# Fitting a minibinder to the mercuric resistance operon regulatory protein

An arginine-rich surface is an awkward thing to bind. Each arginine has a charged tip on a flexible hydrocarbon stem, and covering it displaces water that the partner must somehow replace. This site on the mercuric resistance operon regulatory protein posed that problem across both helices and loops. All the complexes here were modeled, so every binding outcome is a prediction rather than a measurement.

Target sequence: MLTIGKLAEAGGVGVETIRFYQRKELLPVPVRDGGIRRYDQEDLRRLRFIRKAQQAGFTLEEIKELIELDSGHDHDRAQHMAKKRLAKLEEQIAELQRARASLQRLAEACAKDQSGACPILFAFDD

Starting 66-residue binder: GPPPESEELGRRIRNDILAFLREAGKTASPEQARAISELIDRLEQLPPDDPEVDRIEVEADERFAP

Structure prediction before any mutation:
């Protein structure tokens, strides 16, 4: 059983992040009942799931749907959502790889010619 | 609209922290009672959504929970 501060520590987030998820109805707010507000291992598992799903690019609405689908064991719909997100993630990876390559080339050019304008400064002007 | 649920949640959270601190104050040492009173005063002056409410909850749990 964890306090909100210990839950945040175990989940690798700030307390403000947990409170935000509670306001979005992604995490419960346990009753204090005159004492400590206590969180269990299921709360920690859900916190970690929400974090990972956000890092994978799911919206909060999609994360709420995934949580509901897990309760109902609708694996086919969950798989469909995951495949759709994966395709988007592959597009984002490709875009970032192109940006990294362009910046690498410009950084090399700027390092070799210190007497003129640095090409990096012009990379974003179009 | 949905904003009333968020404000109501913030008020409920603040109010149950206040209830905890007031109960803890009944059996506190003189030093703890002064610290509890200061936390109560700060908490009562804050809007329910203020991030300081969360910091007070963490402090109260660490210092005064059984």
């Amino acid at each position: 059983m964890l306090t909100i501060g210990k839950l945040a520590e175990a989940g690798g987030v700030g307390v403000e992040t947990i409170r935000f998820y509670q306001r979005k109805e992604l995490l419960p707010v346990p009753v204090r009942d005159g004492g400590i507000r206590r969180y269990d291992q299921e709360d920690l598992r859900r916190l970690r799931f929400i974090r990972k799903a956000q890092q994978a690019g799911f919206t909060l609405e999609e994360i709420k749907e995934l949580i509901e689908l897990d309760s109902g064991h609708d694996h086919d719909r969950a798989q469909h959502m995951a495949k759709k997100r994966l395709a988007k993630l592959e597009e984002q990876i490709a875009e970032l790889q192109r940006a990294r390559a362009s910046l690498q080339r410009l950084a090399e050019a700027c390092a070799k010619d210190q007497s003129g304008a640095c090409p990096i400064l012009f990379a974003f002007d179009d | 609209g949905p904003p009333p649920e968020s404000e109501e949640l913030g008020r409920r959270i603040r109010n149950d922290i206040l209830a905890f601190l007031r109960e803890a104050g009944k059996t506190a040492s003189p030093e703890q009672a002064r610290a509890i009173s200061e936390l109560i005063d700060r908490l009562e002056q804050l809007p329910p959504d203020d991030p300081e409410v969360d910091r007070i909850e963490v402090e109260a749990d660490e210092r005064f929970a059984p």

Each trial was compared with the reference, meaning the best design up to that point, initially the starting binder.

## Trial 1: I13A

The I13A variant was predicted to bind far less tightly than the reference. In the binder's first helix, I13 had rested against target R19 and V29. With alanine, no reliable complex emerged, suggesting that a methyl group was too little to fill that space.

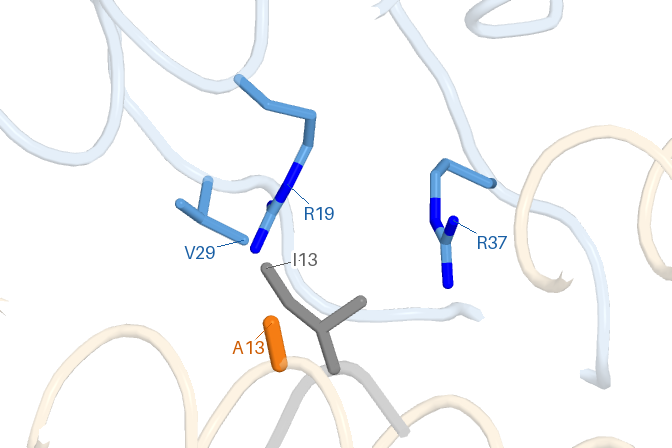
I13A near target R19, V29 and R37, with the old side chain gray, the new one orange and target residues blue. Each close-up shows one of several predicted models, with close polar atoms joined by dashes; the discussion ignores those that don't recur across predictions.

## Trial 2: I17Q and D54E

Checked in silico, I17Q with D54E looked like a major downgrade. Binder I17 had only grazed target R32, while D54, in the third helix, had touched target V15 and formed a salt bridge with R19. The variant could not be placed with confidence, and either change could have been responsible.

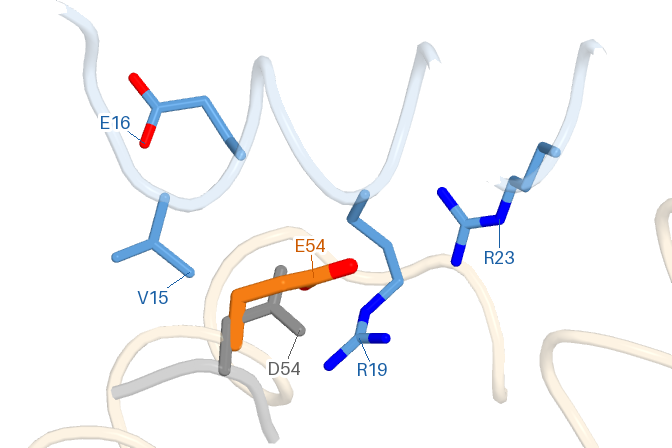
D54E beside target V15, E16, R19 and R23.

## Trial 3: L18I and D54N

Under L18I and D54N, predicted affinity went up. Binder position 18 made no lasting target contact with either side chain. N54 stayed against target V15 and traded the salt bridge to R19 for a hydrogen bond. A neutral amide may sit more comfortably near the target's acidic E16, though neither change was tested alone. Both were carried into the new reference.

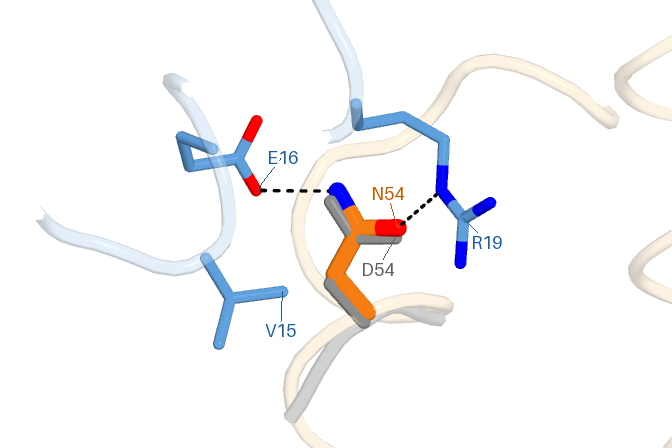
D54N beside target V15, E16 and R19.

## Trial 4: R12A

The next change, R12A, left the modeled hold on the target much looser. Despite lying near the like charge of target R37, binder R12 had hydrogen-bonded to the backbone of target V29. Alanine lost that bond, and binder I13 slipped off V29 too. The arginine probably helped position the first helix.

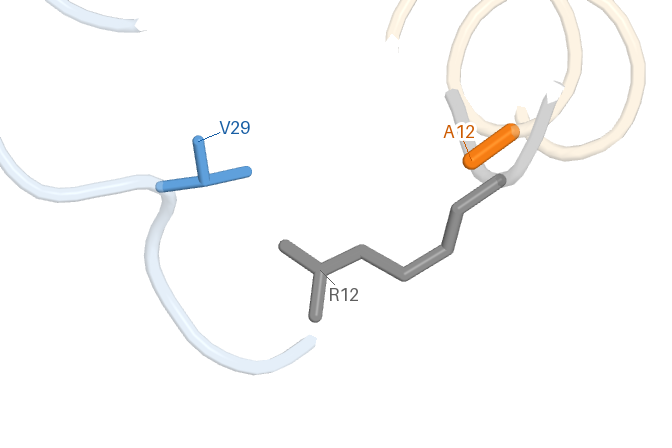
R12A beside target V29.

## Trial 5: R12M and N54G

Combining R12M and N54G gave a complex predicted to be much weaker than the reference. Methionine could not donate the hydrogen bond to target V29, and glycine lost the one to target R19 while scarcely reaching V15. Removing polar anchors from both helices plausibly explained the drop.

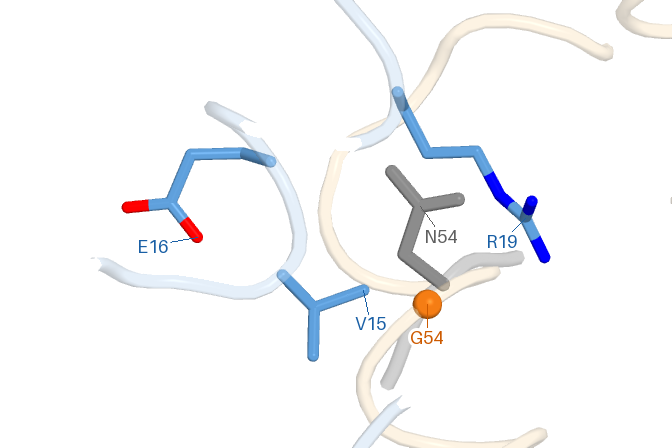
N54G beside target V15, E16 and R19.

## Trial 6: D16E and N54F

In silico, D16E with N54F was a large step down. The binder's new E16 kept the aspartate's contact with target R32 and salt bridge to R37. F54 lay against target V15, E16 and R19 but gave up the hydrogen bond, and binder E57 no longer packed against R32. An aromatic ring may have suited those charged neighbors poorly, although the longer acid could also have contributed.

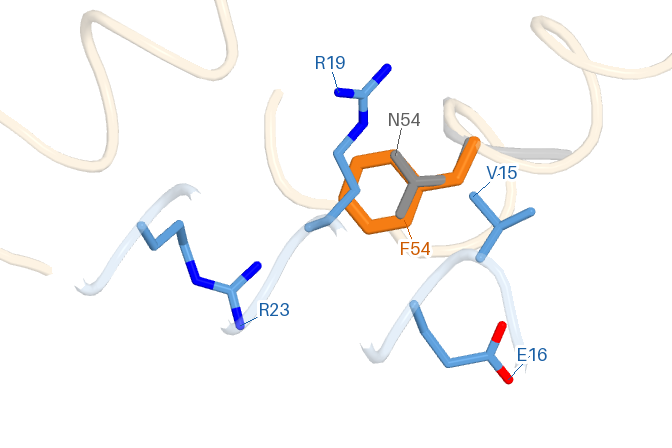
N54F among target V15, E16, R19 and R23.

## Trial 7: I13V and F20L

With I13V and F20L, computed affinity fell sharply. The shorter V13 still met target R19 but no longer reached V29. Binder F20 had lain over target G34 and G35, where the absence of side chains lets a flat ring approach the backbone; leucine touched I36 instead. Both changes disturbed packing, and their effects could not be separated.

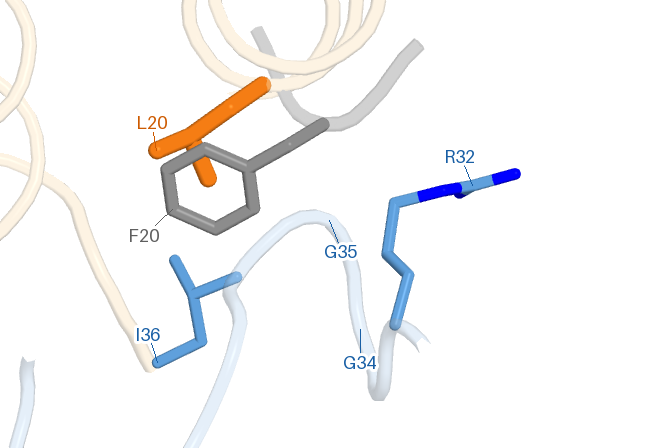
F20L by target R32, G34, G35 and I36.

## Trial 8: S6T and I17V

S6T and I17V together made the predicted hold neither tighter nor looser. T6 made fuller contact with target R23 than serine had, and V17, like isoleucine, just brushed R32. Binder L9 gained target Q22 while I13 lost V29, so small shifts may have canceled out. The reference stayed unchanged.

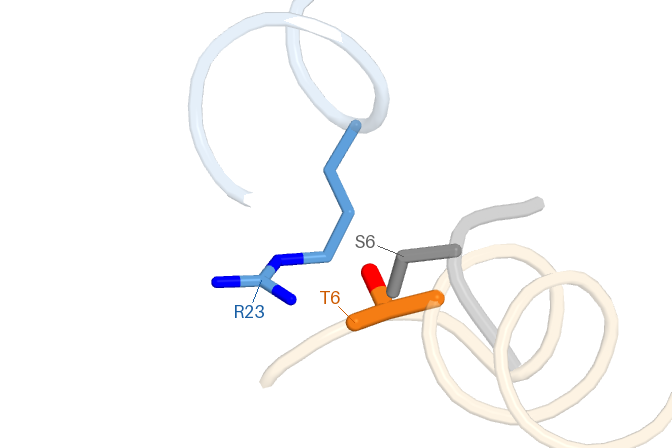
S6T beside target R23.

## Trial 9: S6W and I13Q

The variant carrying S6W and I13Q was expected to bind far more weakly than the reference. W6 leaned on target R23 and K24 and hydrogen-bonded to the R23 backbone. Q13 hydrogen-bonded to target R19 and Q22 but left V29. Meanwhile, binder E57 lost its salt bridges to target R32 and R37. The new contacts apparently did not repay those losses.

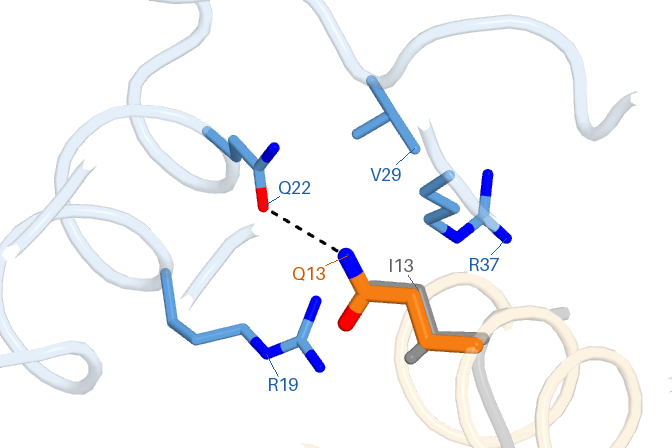
I13Q among target R19, Q22, V29 and R37.

## Trial 10: E57D

When modeled, E57D looked like a severe downgrade. From the binder's third helix, E57 had packed against target I4 and R32 and formed salt bridges with R19, R32 and R37. Aspartate kept only the bridge to R19, and binder D61 also lost its bridge to R32. The charge was identical, which pointed to reach: one missing methylene seemed enough to break the network.

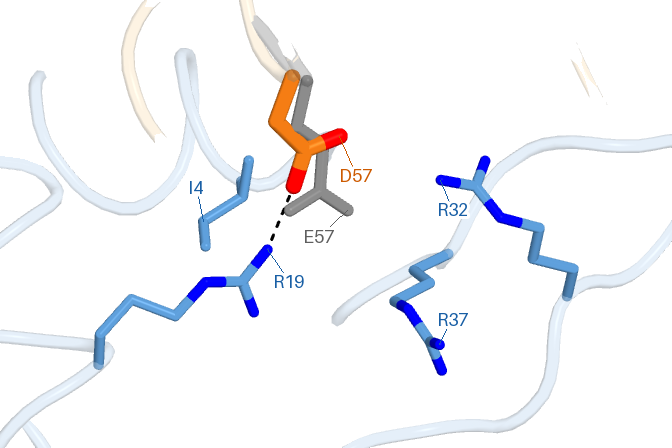
E57D among target I4, R19, R32 and R37.

## Trial 11: E57A and V58I

Under E57A and V58I, predicted affinity dropped steeply, and no trustworthy binding arrangement remained. Binder V58 had only skimmed target I4, G5 and V15. Given the E57D result, removing the carboxylate was the likelier cause, but a cost from the larger isoleucine could not be excluded.

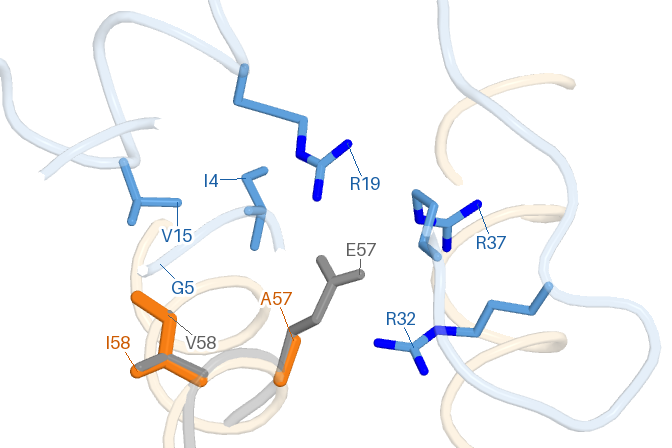
E57A and V58I laid onto the earlier design's pose, near target I4, G5, V15, R19, R32 and R37.

## Trial 12: D16G and P51H

The effect of D16G with P51H was a far looser modeled hold. H51 picked up a contact with target E16 that proline had lacked. Glycine, however, gave up the salt bridge to target R37, and binder E57 lost its own bridge to that arginine. Glycine also tends to destabilize helices, which may have added to the cost of this pair.

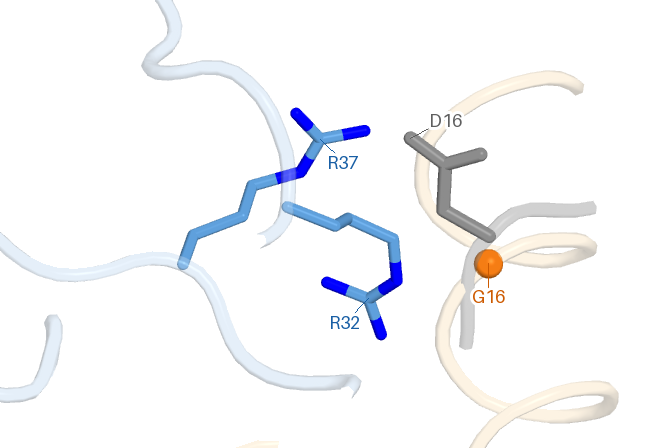
D16G beside target R32 and R37.

## Trial 13: L9E

The L9E variant was predicted to bind much less tightly than the reference. Binder L9 had nestled against target R23 and V29, and glutamate yielded no dependable complex. Even with an arginine nearby, this position seemed to need a hydrophobic side chain, perhaps because a carboxylate is costly to bury against valine.

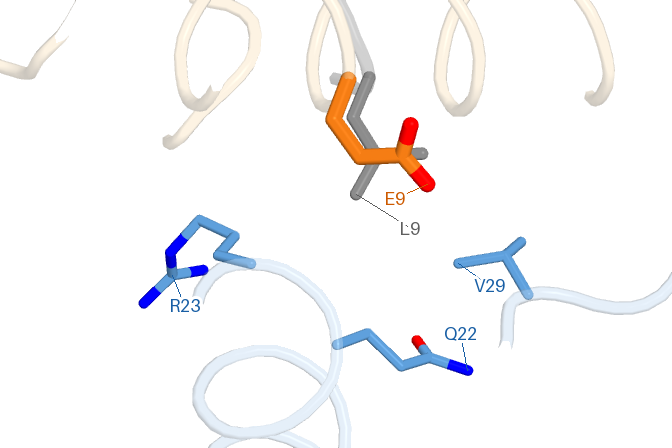
L9E near target Q22, R23 and V29.

## Trial 14: G10D

Checked in silico, G10D looked like an upgrade. Glycine had made no consistent target contact, whereas aspartate formed a salt bridge with target R23. Unlike its neighbor at position 9, this acid reached the arginine without sacrificing a hydrophobic contact. Replacing glycine may also have steadied the first helix. G10D joined the reference.

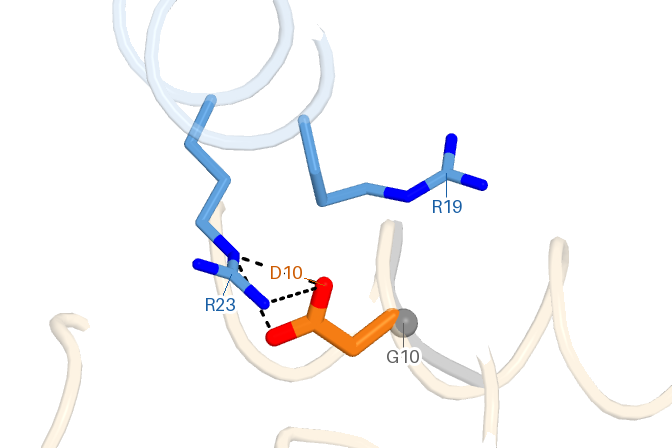
G10D near target R19 and R23.

## Trial 15: P66L

Under P66L, computed affinity held about steady. The binder's terminal proline had touched target I36, and leucine made no persistent contact. That interaction at the chain end evidently contributed little, and the change was not kept.

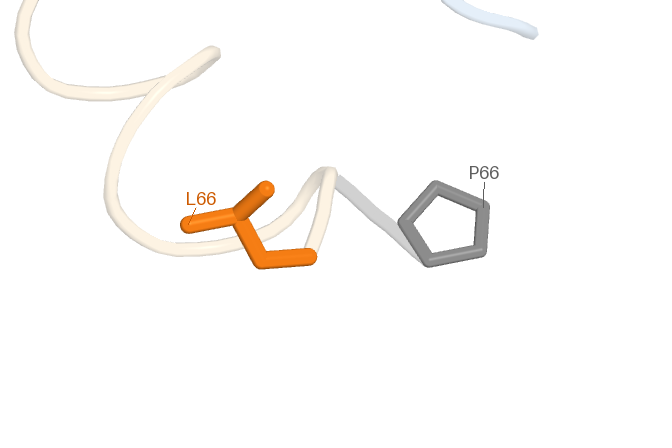
P66L with the old binder laid onto the new pose, and no target residue close enough to draw.

## Trial 16: I13E

The change I13E loosened the predicted hold. Glutamate formed salt bridges with target R19, R32 and R37 but gave up V29. Binder E57 lost its bridge to R37, and D61 lost its bridge to R32. The new acid appeared to compete for arginines that already had partners, so I13 stayed.

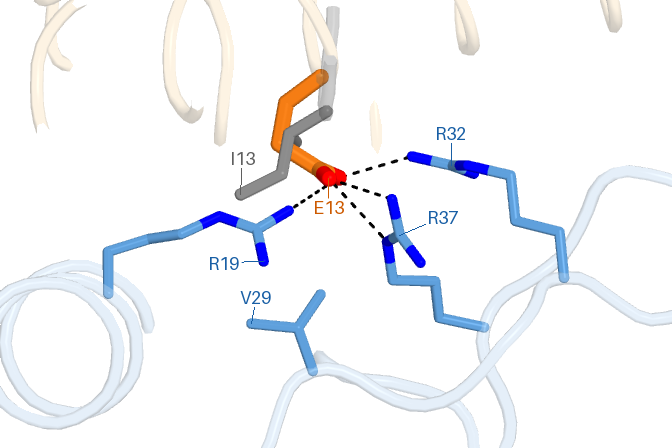
I13E among target R19, V29, R32 and R37.

## The final design

The best design carried G10D, L18I and D54N. It was predicted to bind far better than the starting binder, with a confidently modeled interface in which binder N54 hydrogen-bonded to target E16 as well as R19.

Final sequence: GPPPESEELDRRIRNDIIAFLREAGKTASPEQARAISELIDRLEQLPPDDPEVNRIEVEADERFAP

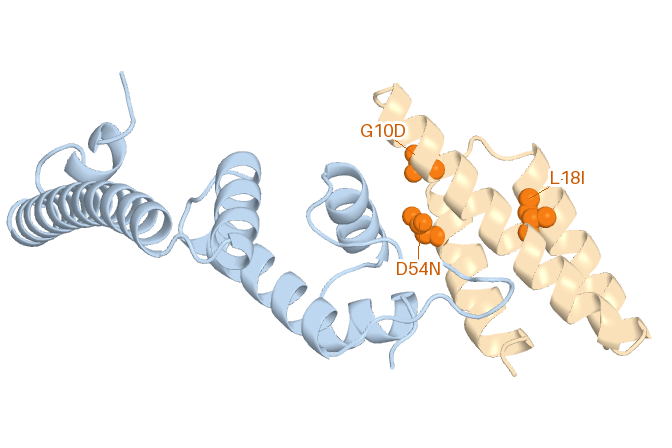
The final complex, with the target pale blue, the binder pale orange and side chains that differ from the start as orange spheres.

## What this target wants from a binder

The predictions favored hydrophobic L9 and I13 on the binder, against target V29 and the neighboring R23 and R19, along with R12 to hydrogen-bond to the V29 backbone. They also favored well-placed acids, notably a full-length glutamate at 57 for target R19, R32 and R37, and aspartate at 10 for R23.

The best model also paired binder D16 with target R37 and D61 with R32, laid F20 over the loop glycines, and set a neutral N54 between target E16 and R19. Those preferences were less certain, because positions 16, 20 and 54 were only changed in pairs and 61 was never varied.

The predictions argued against shrinking I13 or E57, removing the hydrogen-bond donor at 12, and putting acids at 9 or 13. Added negative charge was favored where it reached an arginine while leaving the existing packing and salt bridges intact.